# Tuning a minibinder against a Nudix hydrolase domain

The target is a Nudix hydrolase domain-containing protein from the Bacteroidota/Chlorobiota group. Its site combines a largely hydrophobic surface of strands with neighboring loops.

Target sequence: MQNMDLHSCKLIADVTVSKSDKVLLVKYTDNNKYDLQKGWFLPNDLLEFGEHPEDAVIRILKNQLGIENVKLTLGDVESFTSNDKSWHIVFHYKTNLSEDTDVVPEKEISETGWFELDSLPDAKEVAHHGWALFTIKTLLK

Starting minibinder, 74 residues: GEEEFTEEEKEEVEELKEEIEEEVGLLEEPNEESFTRLVNFIIEVAKERFDDPAQAIVRLITFLQEVYLRKFRQ

Predicted starting complex, target first:
């Protein structure tokens, strides 16, 4: 009997951060955590056990980008089976930063970029075949 | 924030847990199609019937995984 890996059901939160009509994308230092994917990501992480997805986004923003005290809105919930047959559930949040809010990339982040909606990076430069681009367009119209 | 369900929502959670247990209980082995259907069902119900869909999804998906673990033991 082949066992199903119940740890393969992953709960993930990401966040579309906008400021001055631009959207924040990041590159991560350690590709092993991200299925060896490279390129631009929305800031994201796995939920900790029992963690509310909004609290995960608060943690992501603080620990990855030094951002606190923002209003978060749940924009969408997406589910899919990945190539290894693990189930993924992604809580897509959004927030808009005031002009006075600076981003302070922390150790996990190797690069940040602010992109206008009509000048987003090419899909081949975005992790998971451009997945973040679809999320941004869905959440920000 | 505080993650409380209304009394009506608590009843809904218990009914959904019973349905999850029944559906998994019918399986002879782990089944990807059944798991996919339950996950999608949970997401749709949470959006429709709960004030905080994200909280409901986490609670019910965690329960689904626990039921799978109990039945199939890794």
């Amino acid at each position: 009997m082949q066992n199903m890996d119940l740890h393969s059901c992953k709960l993930i939160a990401d966040v579309t951060v906008s400021k001055s009509d631009k959207v924040l994308l990041v590159k991560y230092t350690d590709n092993n955590k991200y299925d060896l994917q490279k390129g631009w990501f929305l800031p994201n992480d796995l939920l900790e056990f029992g963690e509310h997805p909004e609290d995960a986004v608060i943690r992501i923003l603080k620990n990855q980008l030094g951002i606190e005290n923002v209003k978060l809105t749940l924009g969408d919930v997406e589910s899919f089976t990945s190539n290894d047959k693990s189930w993924h559930i992604v809580f897509h949040y959004k927030t808009n930063l005031s002009e006075d809010t600076d981003v302070v990339p922390e150790k996990e982040i190797s690069e940040t970029g602010w992109f206008e909606l009509d000048s987003l990076p090419d899909a081949k430069e975005v992790a998971h075949h451009g997945w973040a681009l679809f999320t941004i367009k869905t959440l920000l119209k | 924030g505080e993650e409380e369900f209304t009394e009506e929502e608590k009843e809904e959670v218990e009914e959904l847990k019973e349905e999850i247990e029944e559906e998994v209980g019918l399986l002879e082995e782990p089944n990807e199609e059944s798991f996919t259907r339950l996950v999608n069902f949970i997401i749709e119900v949470a959006k429709e019937r709960f004030d905080d869909p994200a909280q409901a999804i986490v609670r019910l998906i965690t329960f689904l995984q626990e039921v799978y673990l109990r039945k199939f033991r890794q």

Nothing here is measured in a lab: structures and outcomes alike are computed predictions.

At the start, the binder's helices 2 and 3 cover the target's strand residues Val77, Ser79, Trp87, Ile89 and Phe91. Helix 3 also reaches the target's His52 and Pro53 at one end, and its Leu6 and Cys9 at the other. Every mutation is in the binder. Each variant is built from and compared with the reference, the best design so far.

## D52Q and Y68I

Do D52Q and Y68I raise, lower or preserve predicted binding?

Result: They lower it sharply. In the reference, the binder's loop residue Asp52 hydrogen-bonds to target His52, and its Tyr68, on helix 3, rests against target Leu6. The variant cannot be placed reliably, and either mutation could be responsible.

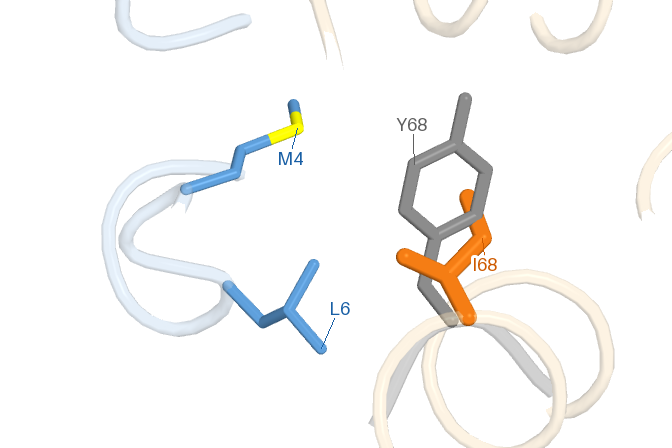
Y68I laid onto the earlier pose, with the old side chain gray, the new one orange, and target Met4 and Leu6 blue. Dashes in these pictures mark polar contacts in a single prediction; only those that persist from model to model count as bonds in the text.

## E3T and V39F

Is the E3T, V39F version expected to be a better binder than the reference?

Result: No, it is predicted to be poorer. Binder loop position 3 has no lasting target contact either way. On helix 2, Phe39 keeps valine's contacts with target Trp87 and Ile89 and adds Cys9, so the contacts alone do not explain the decline.

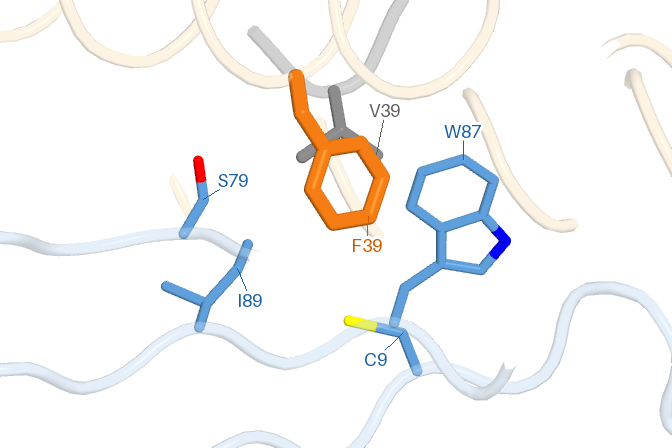
V39F beside target Cys9, Ser79, Trp87 and Ile89.

## D52S and Q55I

Is pairing D52S with Q55I harmful or helpful?

Result: Very harmful, by prediction. The binder's Asp52 and Gln55 both meet target His52 in the reference, while the variant has no dependable binding position. Shortening one side chain and making the other nonpolar may deprive the histidine of suitable partners.

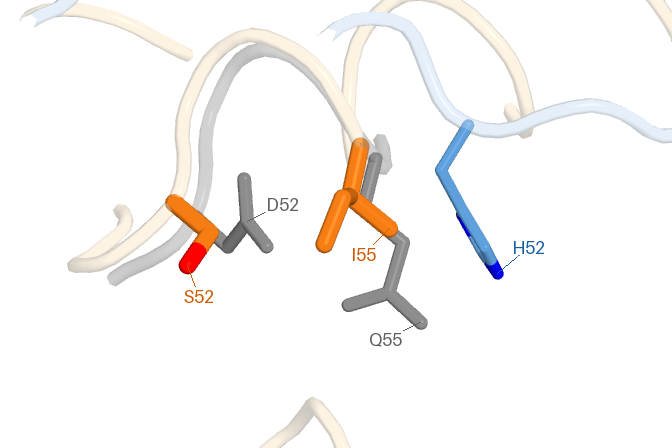
Q55I and D52S around target His52.

## D52E and A54N

Should the D52E, A54N variant bind worse than the reference?

Result: Yes, it is predicted to bind far worse, and its placement is uncertain. The binder's small Ala54, on helix 3, normally nestles against target Pro53 and Phe91. A larger, polar asparagine may suit that nonpolar spot badly, but the longer acid at position 52 could also account for the loss.

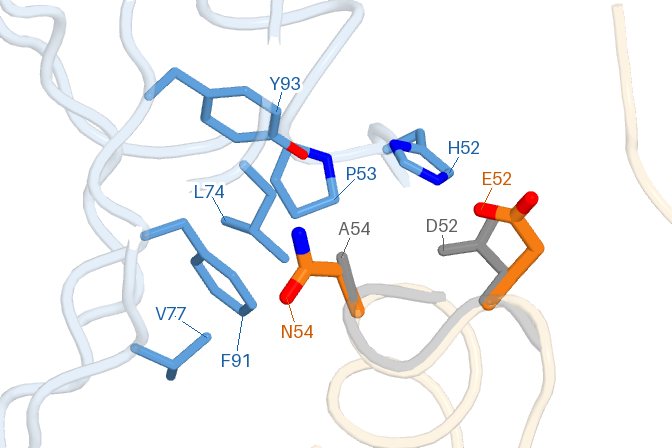
A54N and D52E laid onto the earlier pose, near target His52, Pro53 and Phe91.

## I43V and V58L

What is the expected affinity change for I43V with V58L?

Result: A decrease. The binder's shortened Val43 still meets target Val77. On helix 3, Leu58 gives up valine's fit against target Pro53 and Phe91 and only grazes Leu11, Glu51 and His52. That suggests a shape mismatch at position 58, although neither mutation is tested alone.

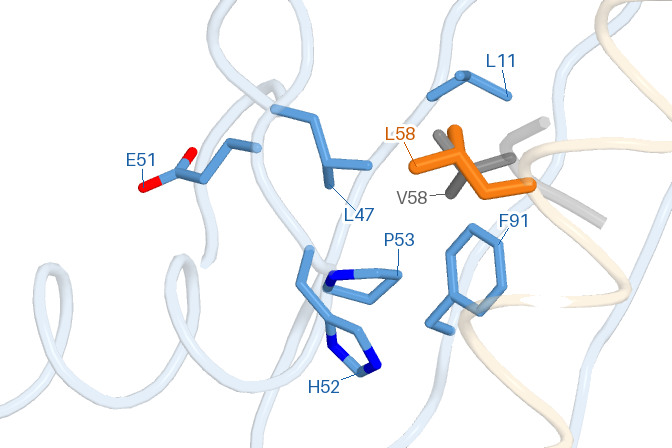
V58L among target Leu11, Glu51, His52, Pro53 and Phe91.

## I61M

Should I61M go into the next round of design?

Result: Optional; predicted binding is about the same. On helix 3, Met61 keeps the contact with target Ile89 and adds Cys9, while binder Ile57 also reaches target Ile89. Another hydrophobic side chain seems acceptable here, but the mutation is not carried forward.

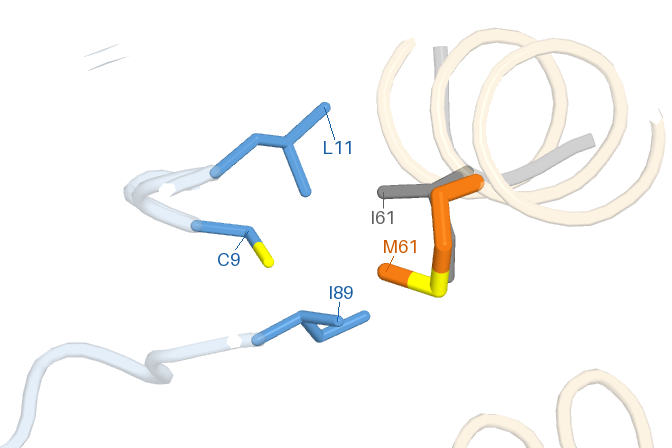
I61M beside target Cys9, Leu11 and Ile89.

## V58F

Does V58F raise, lower or preserve predicted binding?

Result: It lowers it greatly, leaving no trustworthy arrangement of the complex. The binder's Val58 fits against target Pro53 and Phe91, where an aromatic ring probably lacks room. The leucine variant is consistent with the same size limit.

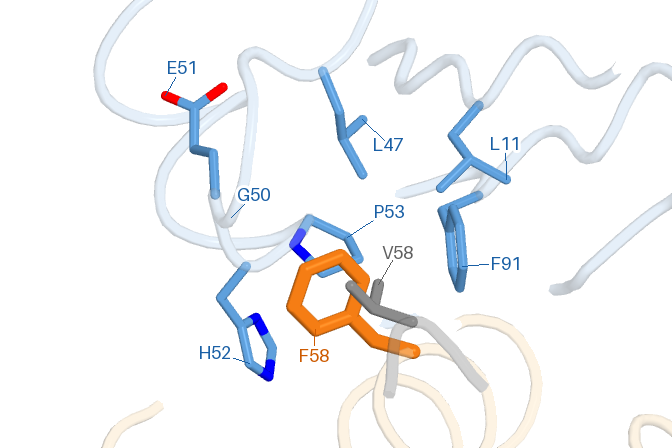
V58F among target Leu47, His52, Pro53 and Phe91.

## E32T and Q65L

Would E32T with Q65L make a better binder than the reference?

Result: No, a poorer one in the prediction. On helix 3, Leu65 still touches target Cys9 but cannot make glutamine's hydrogen bonds to the backbone of target Leu6 and Cys9. Binder position 32 stays peripheral, brushing target Thr81 and Trp87 instead of Thr81 and Lys85. The binder also shifts, so the lost bonds are only one plausible cause.

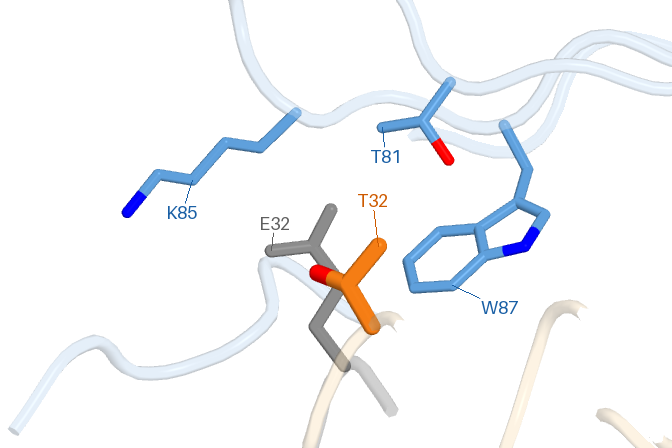
E32T near target Thr81, Lys85 and Trp87.

## E32D

Is E32D harmful or helpful?

Result: Helpful, by prediction, and this variant becomes the reference. The shorter acid on helix 2 keeps its charge and trades faint contacts with target Thr81 and Lys85 for a faint one with Leu6. These contacts do not explain the gain.

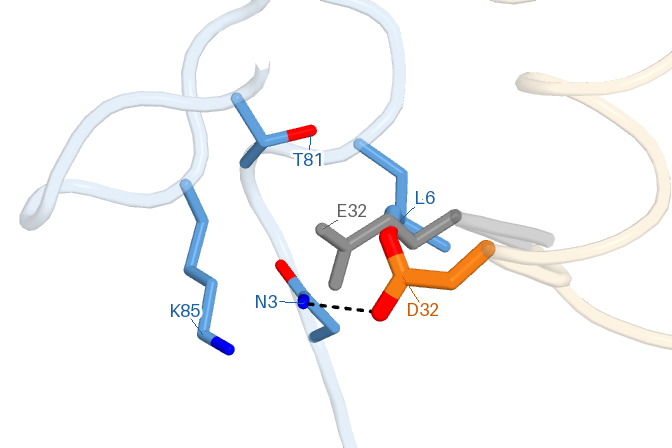
E32D with target Asn3, Leu6, Thr81 and Lys85.

## D52E and Q65M

Should the D52E, Q65M variant bind worse than the new reference?

Result: Yes, far worse as modelled, with no reliable placement. In the reference, binder Asp52 lies against target His52 and hydrogen-bonds to it, while binder Gln65 meets target Cys9. The mutations alter both ends of the interface, so their effects cannot be separated here.

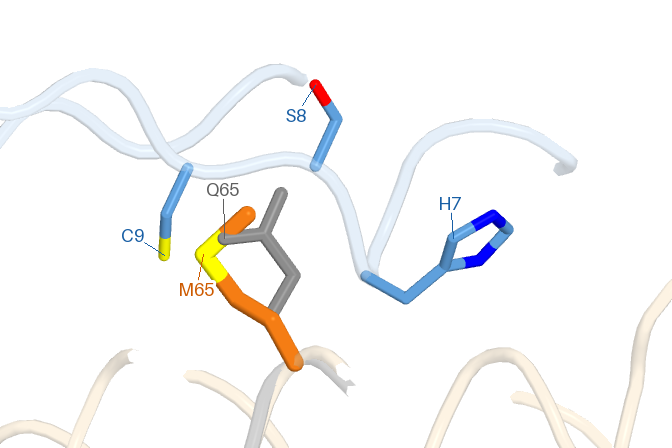
Q65M laid onto the earlier pose, beside target His7, Ser8 and Cys9.

## D52E

What affinity change is expected from D52E alone?

Result: A large decrease. The binder's Glu52 loses hold of target His52, and its Ile61 parts from target Ile89. The charge is unchanged, so the extra methylene probably misplaces the carboxylate. This mutation could by itself explain both earlier losses involving D52E.

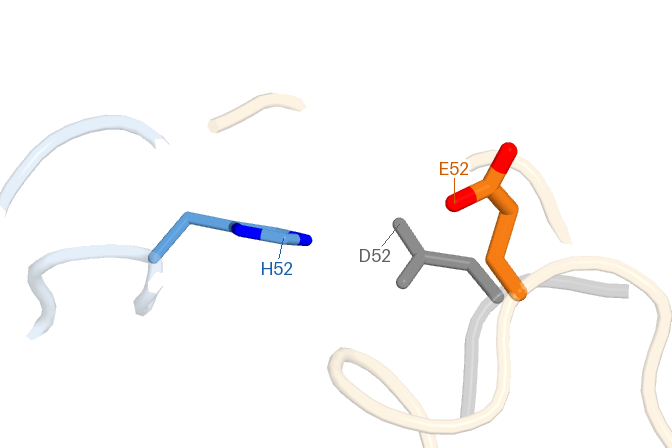
D52E beside target His52.

## I57F

Does I57F belong in the next round?

Result: No; it seems to undermine predicted binding severely. The binder's Ile57, on helix 3, sits against target Val77 and Phe91, and the variant finds no convincing fit. The strand surface probably leaves too little space for a rigid ring.

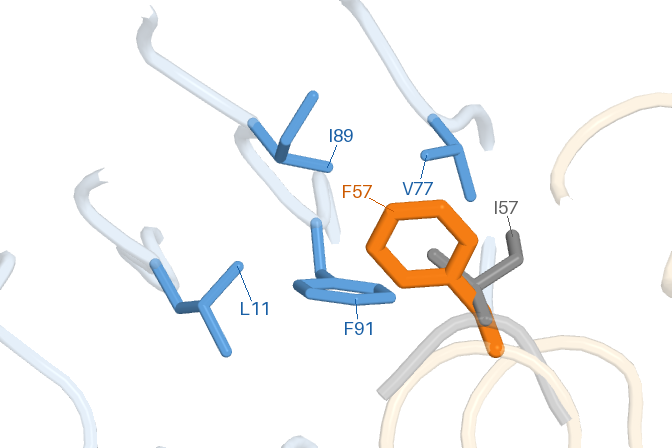
I57F facing target Leu11, Val77, Ile89 and Phe91.

## T36D

Does T36D raise, lower or preserve predicted binding?

Result: It roughly preserves it, and the reference stays. On helix 2, Thr36 leans on target Trp87, whereas Asp36 only skims it. The threonine contact therefore appears to contribute little.

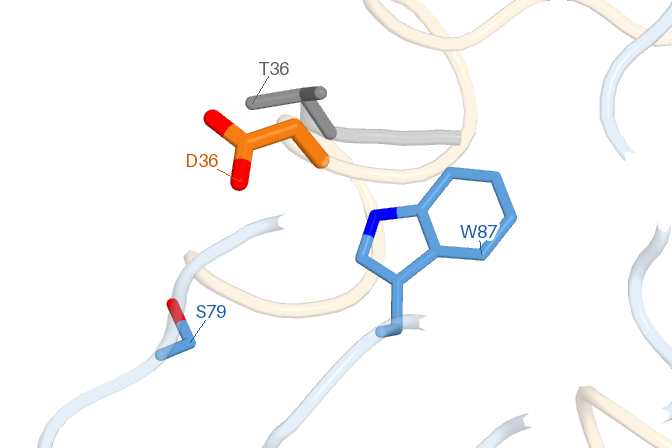
T36D near target Ser79 and Trp87.

## T36I and Y68N

Is the T36I, Y68N version a better binder than the reference?

Result: No, it is predicted to be much poorer. Binder Ile36 keeps contact with target Trp87, but neighboring Phe35 loses it. Binder Tyr68 lies against target His7 in the reference, while Asn68 only brushes Leu6 and His7. Losing the broad tyrosine ring may matter, as may the added bulk at position 36.

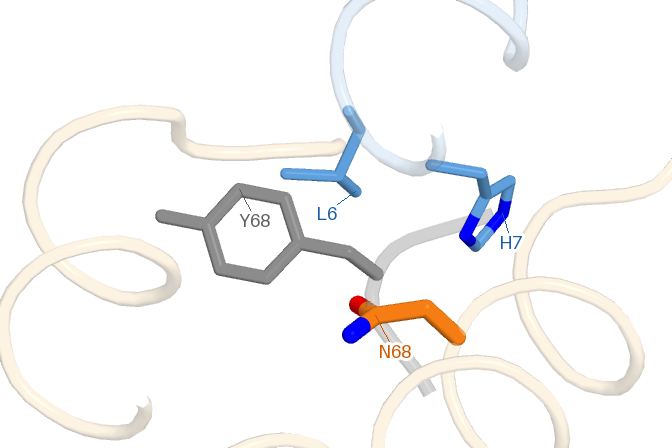
Y68N beside target Leu6 and His7.

## Q65G

Does Q65G harm or help?

Result: It harms predicted binding greatly. Removing the binder's Gln65 side chain removes its contact with target Cys9. Glycine's flexibility may also weaken helix 3.

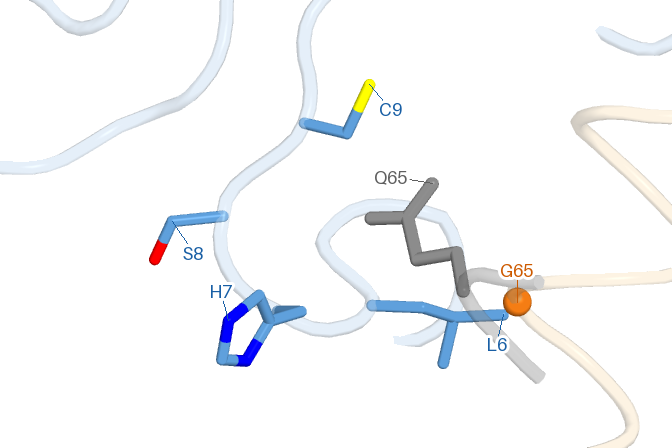
Q65G opposite target Leu6, His7, Ser8 and Cys9.

## F35M and L69A

Should F35M with L69A bind worse than the reference?

Result: No, it is expected to bind about as well, and neither mutation is kept. On helix 2, Met35 retains target Trp87 but loses His7 and Cys9. On helix 3, Ala69 drops a marginal contact with target His7. A flexible hydrophobic side chain against Trp87 may be enough at binder position 35.

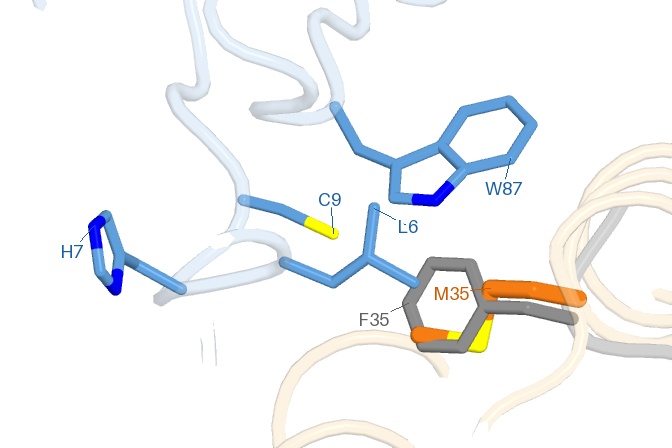
F35M with target Leu6, His7, Cys9 and Trp87.

## T36G and T62I

What is the expected affinity change for T36G with T62I?

Result: A large increase, and both mutations join E32D in the reference. On helix 3, Thr62 has no stable target partner, whereas Ile62 reaches the target's loop residue Phe49, a natural match for a nonpolar side chain. Binder Gly36 keeps only slight contact with target Trp87.

Elsewhere, the binder's Phe35, Ile43 and Lys47 gain contacts with target Ser8, Ile89 and Val77, respectively. Isoleucine may extend the hydrophobic interface while glycine lets helix 2 settle differently, but neither can be credited alone.

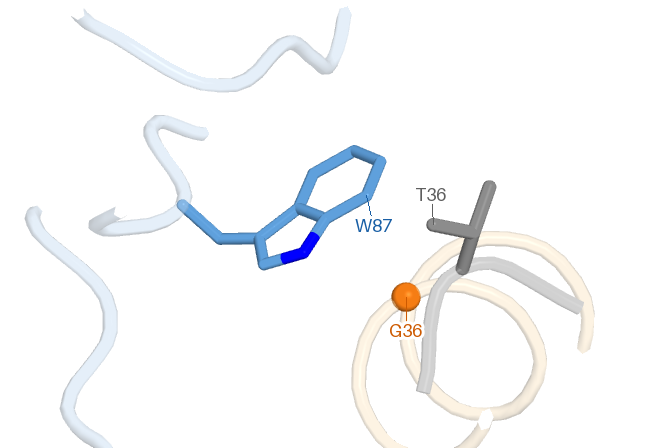
T36G beside target Trp87.

## L69Y

Should L69Y be taken forward?

Result: Optional; computed binding seems unaffected, and the reference stays. Binder Leu69 only grazes target Leu6, and Tyr69 finds no consistent partner. This position appears to lie outside the working interface.

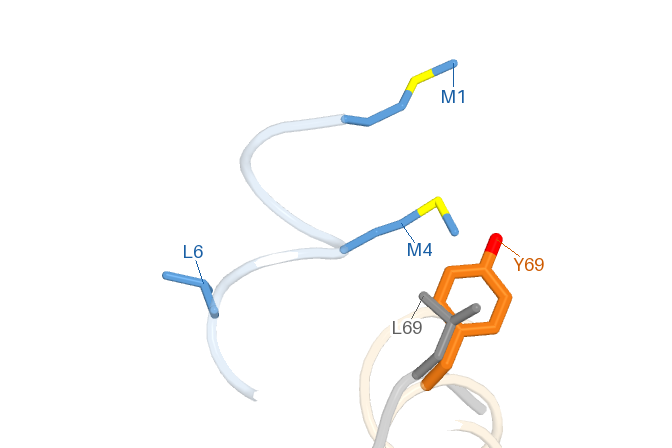
L69Y with target Met1, Met4 and Leu6.

## F35W

Does F35W raise, lower or preserve predicted binding?

Result: It lowers it. Binder Trp35 keeps target Cys9 and Trp87 but loses His7 and Ser8. The binder's Val39 also leaves target Trp87, its Ile57 leaves target Ile89, and its Gln65 loses a hydrogen bond to the backbone of target Cys9. The larger ring probably pushes the surrounding interface out of alignment.

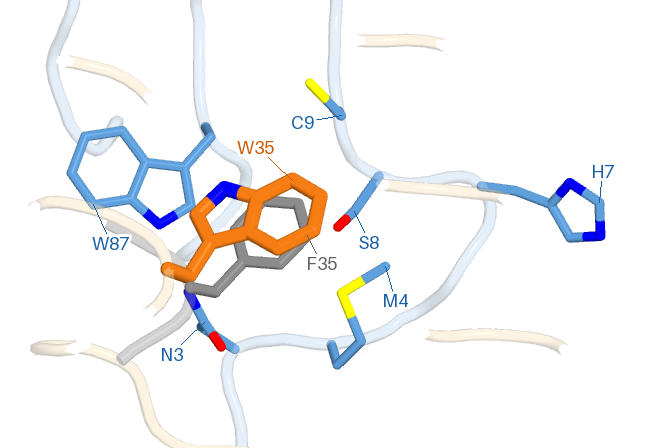
F35W among target His7, Ser8, Cys9 and Trp87.

## The final design

The best design carries E32D, T36G and T62I. It is predicted to bind far better than the start, with a confidently modelled interface.

Final sequence: GEEEFTEEEKEEVEELKEEIEEEVGLLEEPNDESFGRLVNFIIEVAKERFDDPAQAIVRLIIFLQEVYLRKFRQ

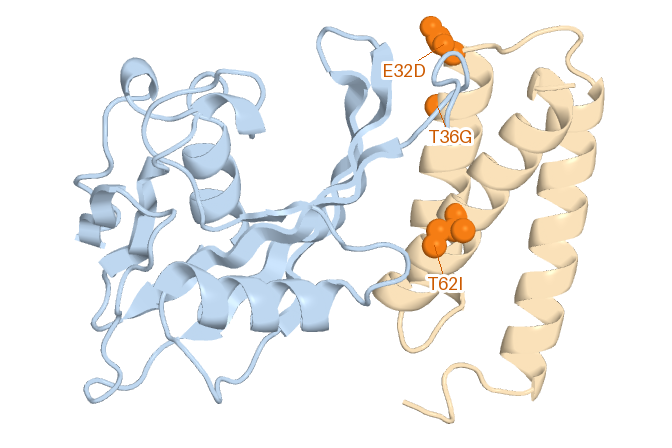
The final complex, with the target pale blue, the binder pale orange, and side chains that differ from the start as orange spheres.

## What this target wants

The predictions favor a center of compact hydrophobic side chains. The binder's Val39, Ile43, Ala54, Ile57, Val58 and Ile61 cover target Pro53, Val77, Trp87, Ile89 and Phe91, with methionine tolerated at binder position 61. Binder Ile62 extends this surface to target Phe49 and is favored together with Gly36.

Around that center, the predictions favor well-placed polar groups, most clearly binder Asp52 against target His52, with binder Gln55 alongside. In the final model, the binder's Gln65 hydrogen-bonds to the backbone of target Cys9, its Asp32 to target His7, and its Asn40 to target Ser79. Its Lys47 forms a salt bridge with target Asp76, although binder positions 40 and 47 are untested. The binder's Phe35 and Tyr68 lay their rings against the target loop around His7, while its position 69 seems to matter little.

The predictions argue against replacing the binder's Asp52, even with glutamate, or giving up its Gln65. They also disfavor extra aromatic bulk in the binder: phenylalanine at 57 or 58, possibly at 39, and tryptophan at 35.